# Side-chain swaps in a minibinder against a bacterial UVR domain-containing protein

The site on this bacterial UVR domain-containing protein posed a problem of mixed chemistry. Its helices presented leucine and isoleucine side chains among arginines, lysines, histidines and acidic residues, so a binder had to cover nonpolar surface while leaving the nearby charges either paired or exposed to water.

Target sequence: MESAIVDLREALRERLAIIHNEDSRRDEVKHIARLRAVSEKIDSLQAALPQPIDPRLKHYLERKSYDKALEYLEANCSGAL

Starting 68-residue minibinder: SREELTEEELSIIEQLFKILGGIDAIDQAFDYIKRIAKSKEEEEKLKKNFKRKFKDKIEKAIRDDLNN

Here is the predicted structure of the unmutated complex.
């Protein structure tokens, strides 16, 4: 069982990978569906975060500053294997 | 070369803003326009159309990014 924090970091990595995947962008319908799915996953994981949430992370997630959220998690939550 | 995005193309860009928000939506919209344009001239005309049609959303995205 993985923590919500680890799952959130992986979902943010997945989002960034989809955004930069040029092959994915060739099929706009599927690309948008992938972005929607990962965005909904991030929303669910954010809602499942254990309280209290670090105010910096909370701020980044509320603003949808996902690049900064990922940077924060990679610097501060390196429990991934 | 055409100067306006179709309704289908506008709908795709609206979805990008809804899903991504912020600067990422702008970047993905520019990439999308680059792929659908048949020439560099058409690309520039469609980008102008995009900037006009989504001016408020673009300004909000830039403002939000500056406040992060």

All structures and binding effects described here were computed, and none was measured. Each mutant was built from and compared with the baseline, meaning the best design up to that point. Swaps were carried forward only when a mutant became the baseline.

## The polar contacts and the loop after helix 1

Compared with the starting baseline, the mutant carrying Asp31Asn and Asp64Arg showed essentially no change in predicted affinity. Binder Asp31 and Asp64 had formed salt bridges with target Arg25 and Arg63, respectively. Asn31 still rested against Arg25, whereas Arg64 only grazed target Arg63 and Lys64, suggesting that neither bridge was essential.

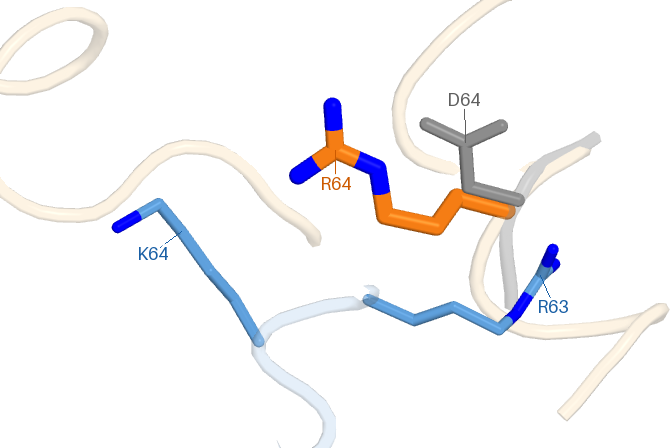
Asp64Arg is shown with the old side chain in gray, the new one in orange, and target Arg63 and Lys64 in blue. Dashes in these pictures mark polar contacts in a single prediction; only those that persist from model to model count as bonds in the text.

With Gln15Trp, Tyr32Arg, Asp64Glu and Asn68Gln, the modelled hold on the target was looser. The original residues had met target Arg36, Glu28, Arg63 and the Ser65/Lys68 pair, respectively. The mutant could not be placed reliably, and the loss could not be assigned to any one swap.

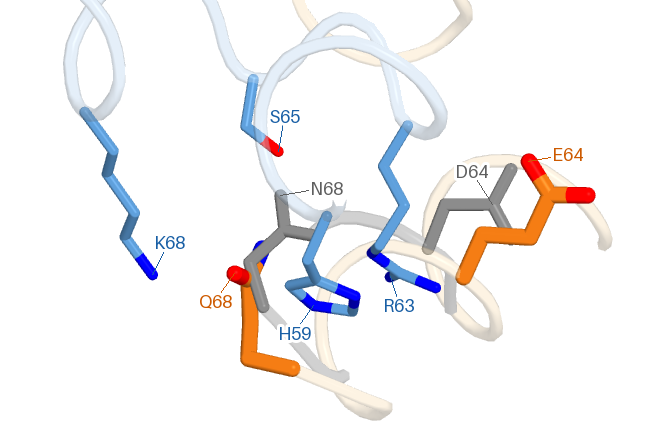
Asn68Gln and Asp64Glu are shown with target His59, Arg63, Ser65 and Lys68.

Leu20Asp with Gln28Glu was a heavy loser for predicted binding. Binder Leu20, in the loop, had lain against target Leu35, while Gln28 in helix 2 had hydrogen-bonded to target His31 and the backbone of target Ile19. No dependable arrangement emerged, possibly because carboxylates are costly to bury on such a partly nonpolar surface.

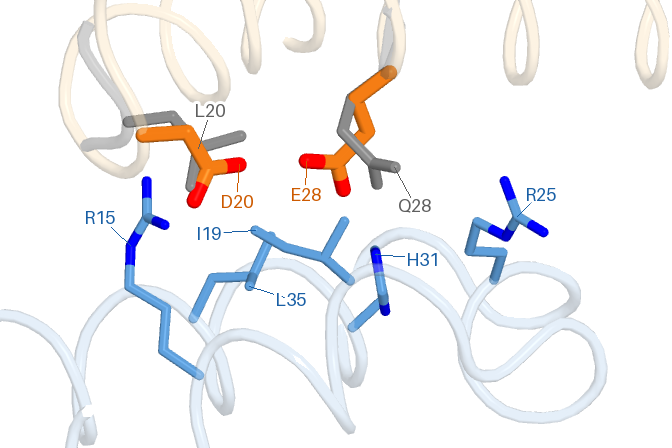
Gln28Glu and Leu20Asp are laid onto the earlier design's pose beside target Arg15, Ile19, Arg25, His31 and Leu35.

For Gln15Glu with Gln28Ala, computed binding was down. Alanine could not reproduce the side-chain hydrogen bonds of binder Gln28. A glutamate at position 15 might have paired with target Arg36, but the complex was too uncertain to show whether it did.

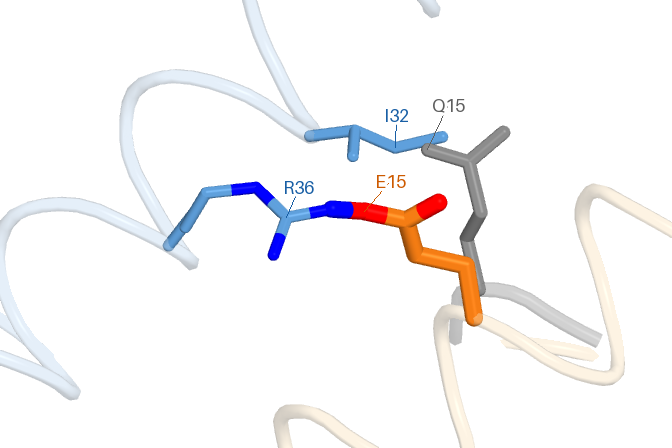
Gln15Glu is shown with target Ile32 and Arg36.

Asp24His with Asn68Leu gave a better predicted binder, which became the baseline. In helix 2, binder Asp24 had bridged to target Arg15 but also sat near the like charge of target Asp67. His24 gave up the bridge, kept contact with target Ile19 and hydrogen-bonded to Asp67. Leu68 lost the terminal contacts with target Ser65 and Lys68. Elsewhere, binder Ile12 reached target Glu28, and binder Asp27 paired with target Arg25. Relief of charge repulsion was a plausible explanation, although neither swap was tested alone.

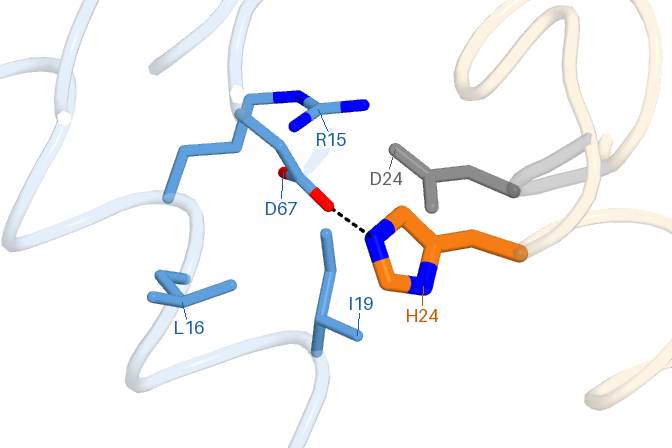
Asp24His is shown with target Arg15, Leu16, Ile19 and Asp67.

## The nonpolar patch and its borders

Relative to the new baseline, the mutant carrying Gln15Phe and Arg35Glu showed a large loss of predicted affinity. Binder Gln15 had touched target Ile32 and hydrogen-bonded to target Arg36. Binder Arg35 had bonded to the backbone of target Arg25 and bridged to target Glu28. Reversing its charge may have introduced repulsion, but no reliable structure confirmed this.

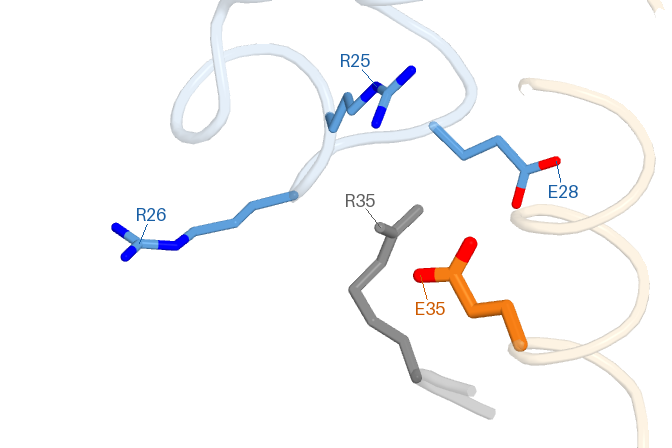
Arg35Glu is shown with target Arg25, Arg26 and Glu28.

The single swap Gly21Pro left the modelled hold far looser. This loop glycine had made no persistent target contact, and the mutant had no well-defined placement, so the contacts did not explain the result.

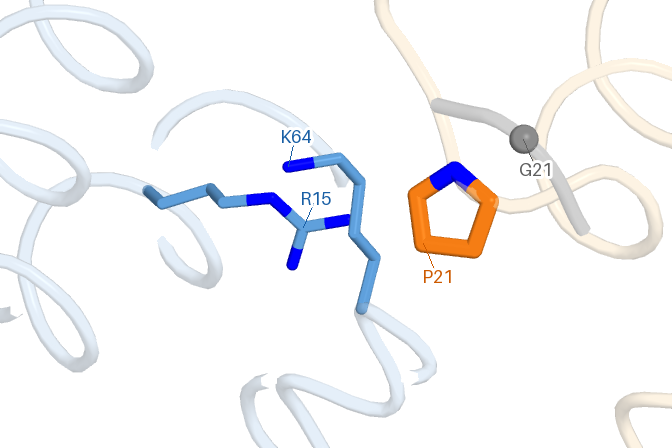
Gly21Pro is shown with target Arg15 and Lys64.

The combination of Ile12Val, Gln15Ile, Leu20Ala and Arg35Gly lost by a wide margin in predicted binding. It shortened binder Leu20, which had spanned target Ile19 and Leu35, and removed the Arg35 salt bridge. It also altered the helix 1 residues facing target Glu28 and Ile32. Cumulative loss of contact was a likely cause, though the mutant's position was unresolved.

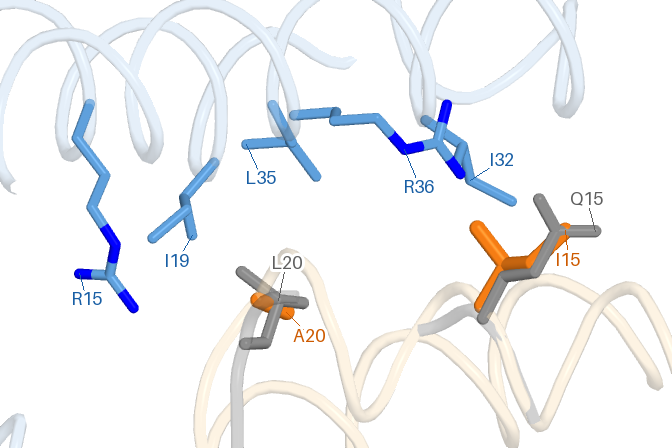
Leu20Ala and Gln15Ile are laid onto the earlier design's pose beside target Arg15, Ile19, Ile32, Leu35 and Arg36.

For Ile19Ala, Asp27Asn, Gln28Glu and Asp31Glu together, computed binding was sharply down. Binder Ile19 had covered target Leu35 and Arg36, both aspartates had paired with target Arg25, and Gln28 had supplied hydrogen bonds. No trustworthy complex resulted. Every mutant replacing Gln28 had fared worse, hinting that its amide mattered, but each carried other swaps.

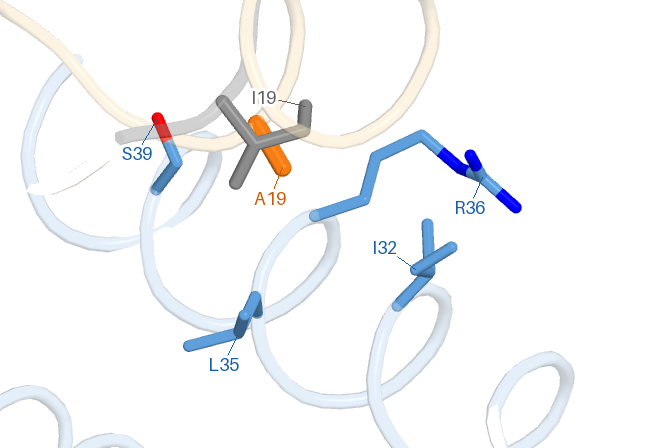
Binder Ile19Ala is shown with target Ile32, Leu35, Arg36 and Ser39.

Ile19Val alone produced a better predicted binder and was carried forward. At this helix 1 position, valine kept the contacts with target Leu35 and Arg36 and added target Ile32. Being one carbon smaller, yet still branched and nonpolar, it may have let the helix settle more snugly.

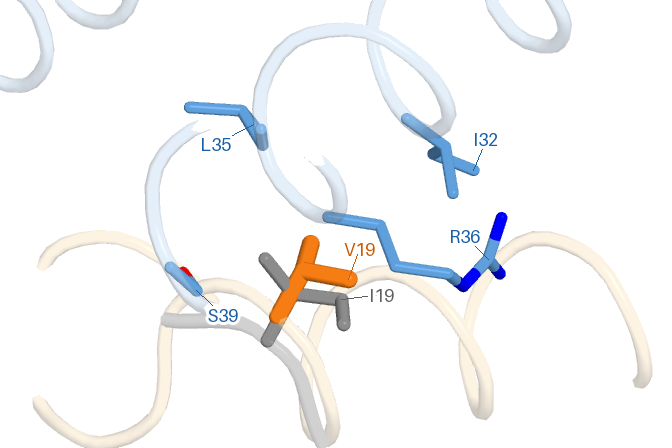
Binder Ile19Val is shown with target Ile32, Leu35, Arg36 and Ser39.

Against that baseline, the mutant carrying Leu16Tyr, Gly21Pro, Asp56Gly and Leu68Asn showed a gain in predicted affinity, and all four swaps were kept. Binder Leu16 had touched target Ile32, whereas the larger Tyr16 ring also reached target His31 and Leu35. Pro21 lay against target Lys64 and Tyr66, the restored Asn68 regained target Ser65 and Lys68, and position 56 remained without a lasting partner.

Binder Val19 also gained a backbone hydrogen bond to target Ser39, while binder Leu20 lost one to target Arg15 and Asp27 lost its salt bridge. No single swap could be credited. Because Gly21Pro alone had been strongly unfavorable, its effect apparently depended on the surrounding sequence, perhaps on Val19 or Tyr16.

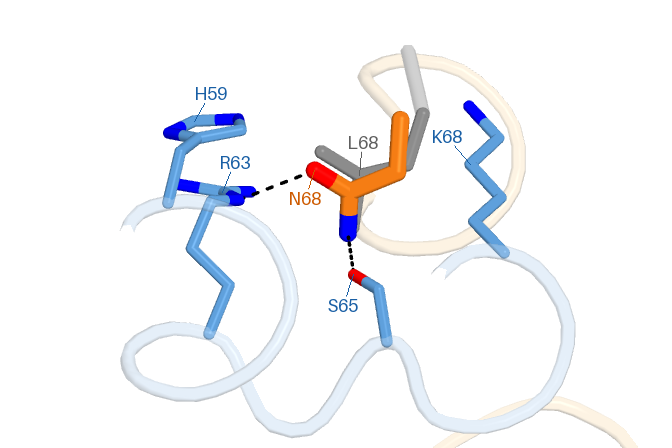
Leu68Asn is shown with target His59, Arg63, Ser65 and Lys68.

With Gln15Arg, Tyr16Asp, Pro21Asp and Tyr32Arg, the modelled hold was much looser. Charges replaced binder residues that had lain against the patch around target Ile32, against target Lys64 and Tyr66, and against target Glu28. Lost packing and the cost of burying charge were plausible causes, but the model offered no convincing pose.

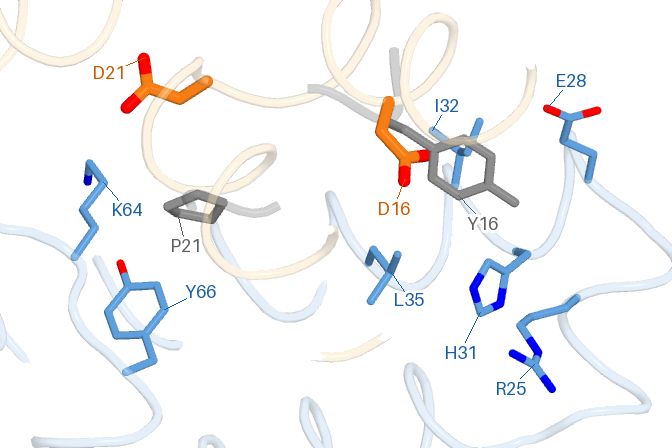
Tyr16Asp and Pro21Asp are shown with target Arg25, Glu28, His31, Ile32, Leu35, Lys64 and Tyr66.

## The interface rim and the surrounding scaffold

Ser11Asn with Glu41Lys brought no appreciable change in predicted binding. These positions, in binder helices 1 and 3, made no sustained target contact before or after the swaps.

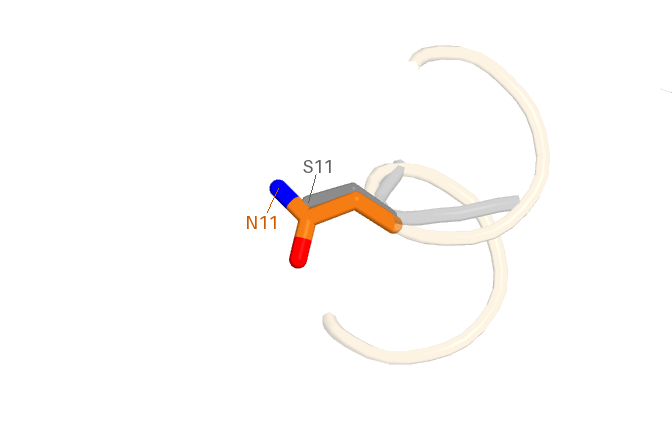
Ser11Asn is shown, with no target residue close enough to draw.

Thr6Ser with Tyr32Phe was a heavy loser in the binding prediction. Binder position 6 had no stable partner in either form, and Phe32 leaned on target Glu28 as Tyr32 had. Elsewhere, binder Tyr16 lost target His31, binder Asp31 approached the like charge of target Glu22, and Pro21 gained target Arg15. Removing the tyrosine hydroxyl may have shifted the interface, but these modest changes did not fully explain so large a loss, and Thr6Ser could not be excluded.

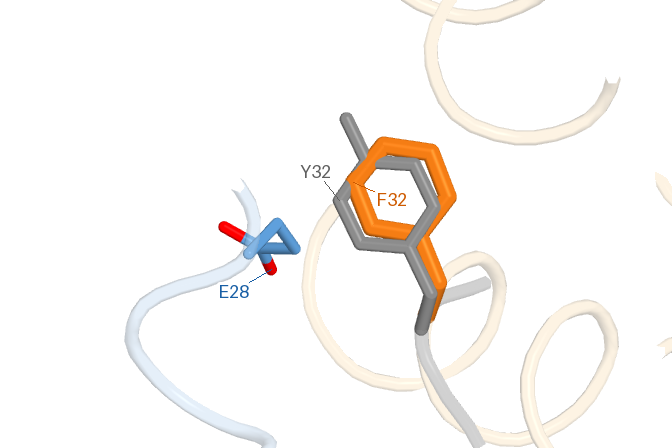
Tyr32Phe is shown with target Glu28.

For Leu10Ile, computed binding was about flat. Neither isomer engaged the target steadily from this position in helix 1.

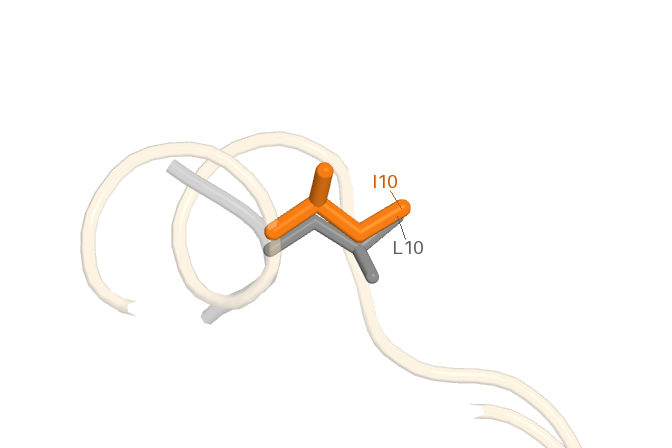
Leu10Ile is shown, with no target residue within drawing range.

Phe30Leu made little difference to predicted binding. Although flanked by interface residues in helix 2, position 30 had no regular target contact with either nonpolar side chain.

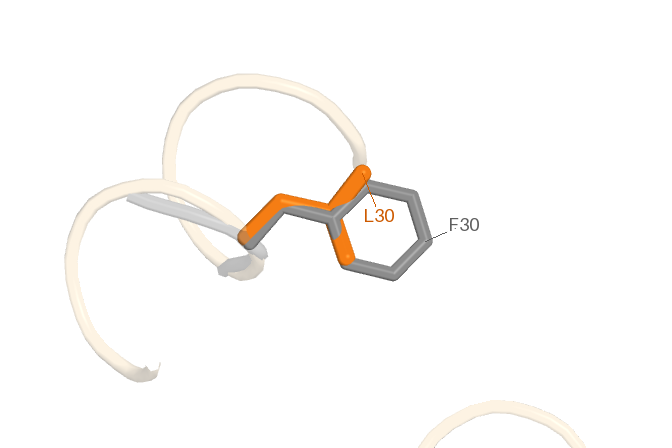
Phe30Leu is shown, with no target residue near enough to include.

## The whole interface

The best design carried Leu16Tyr, Ile19Val, Gly21Pro, Asp24His and Asp56Gly, with position 68 returned to asparagine. It was predicted to bind far better than the starting design, and its interface was modelled with confidence.

Final sequence: SREELTEEELSIIEQYFKVLPGIHAIDQAFDYIKRIAKSKEEEEKLKKNFKRKFKGKIEKAIRDDLNN

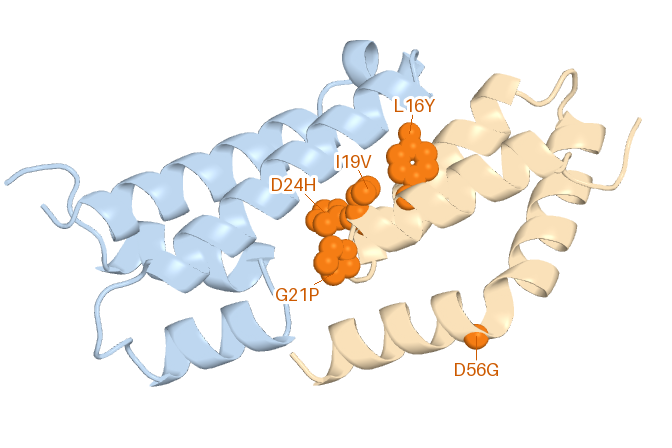
The final complex is shown with the target in pale blue, the binder in pale orange, and side chains that differ from the start as orange spheres.

The predictions favored uncharged, close-fitting side chains over target Ile32 and Leu35: an aromatic ring at binder position 16, a compact valine at 19 and leucine at 20, with Gln15 alongside. They preferred a design with histidine rather than aspartate at position 24, opposite target Asp67. Proline at 21 was accommodated only in the later sequence context.

Along helix 2, the favored designs retained the hydrogen-bonding amide of Gln28, together with Tyr32 and the positive Arg35 facing target Glu28. The salt bridges of binder Asp31 and Asp64 and the contacts of Asn68 appeared less critical, and positions 10, 11, 30 and 41 tolerated the swaps tried. Although most of the evidence came from combined swaps, the predictions argued against acids at binder positions 16, 20, 28 and 35, against trimming 19 or 20 to alanine, and against assuming that phenylalanine could stand in for Tyr32.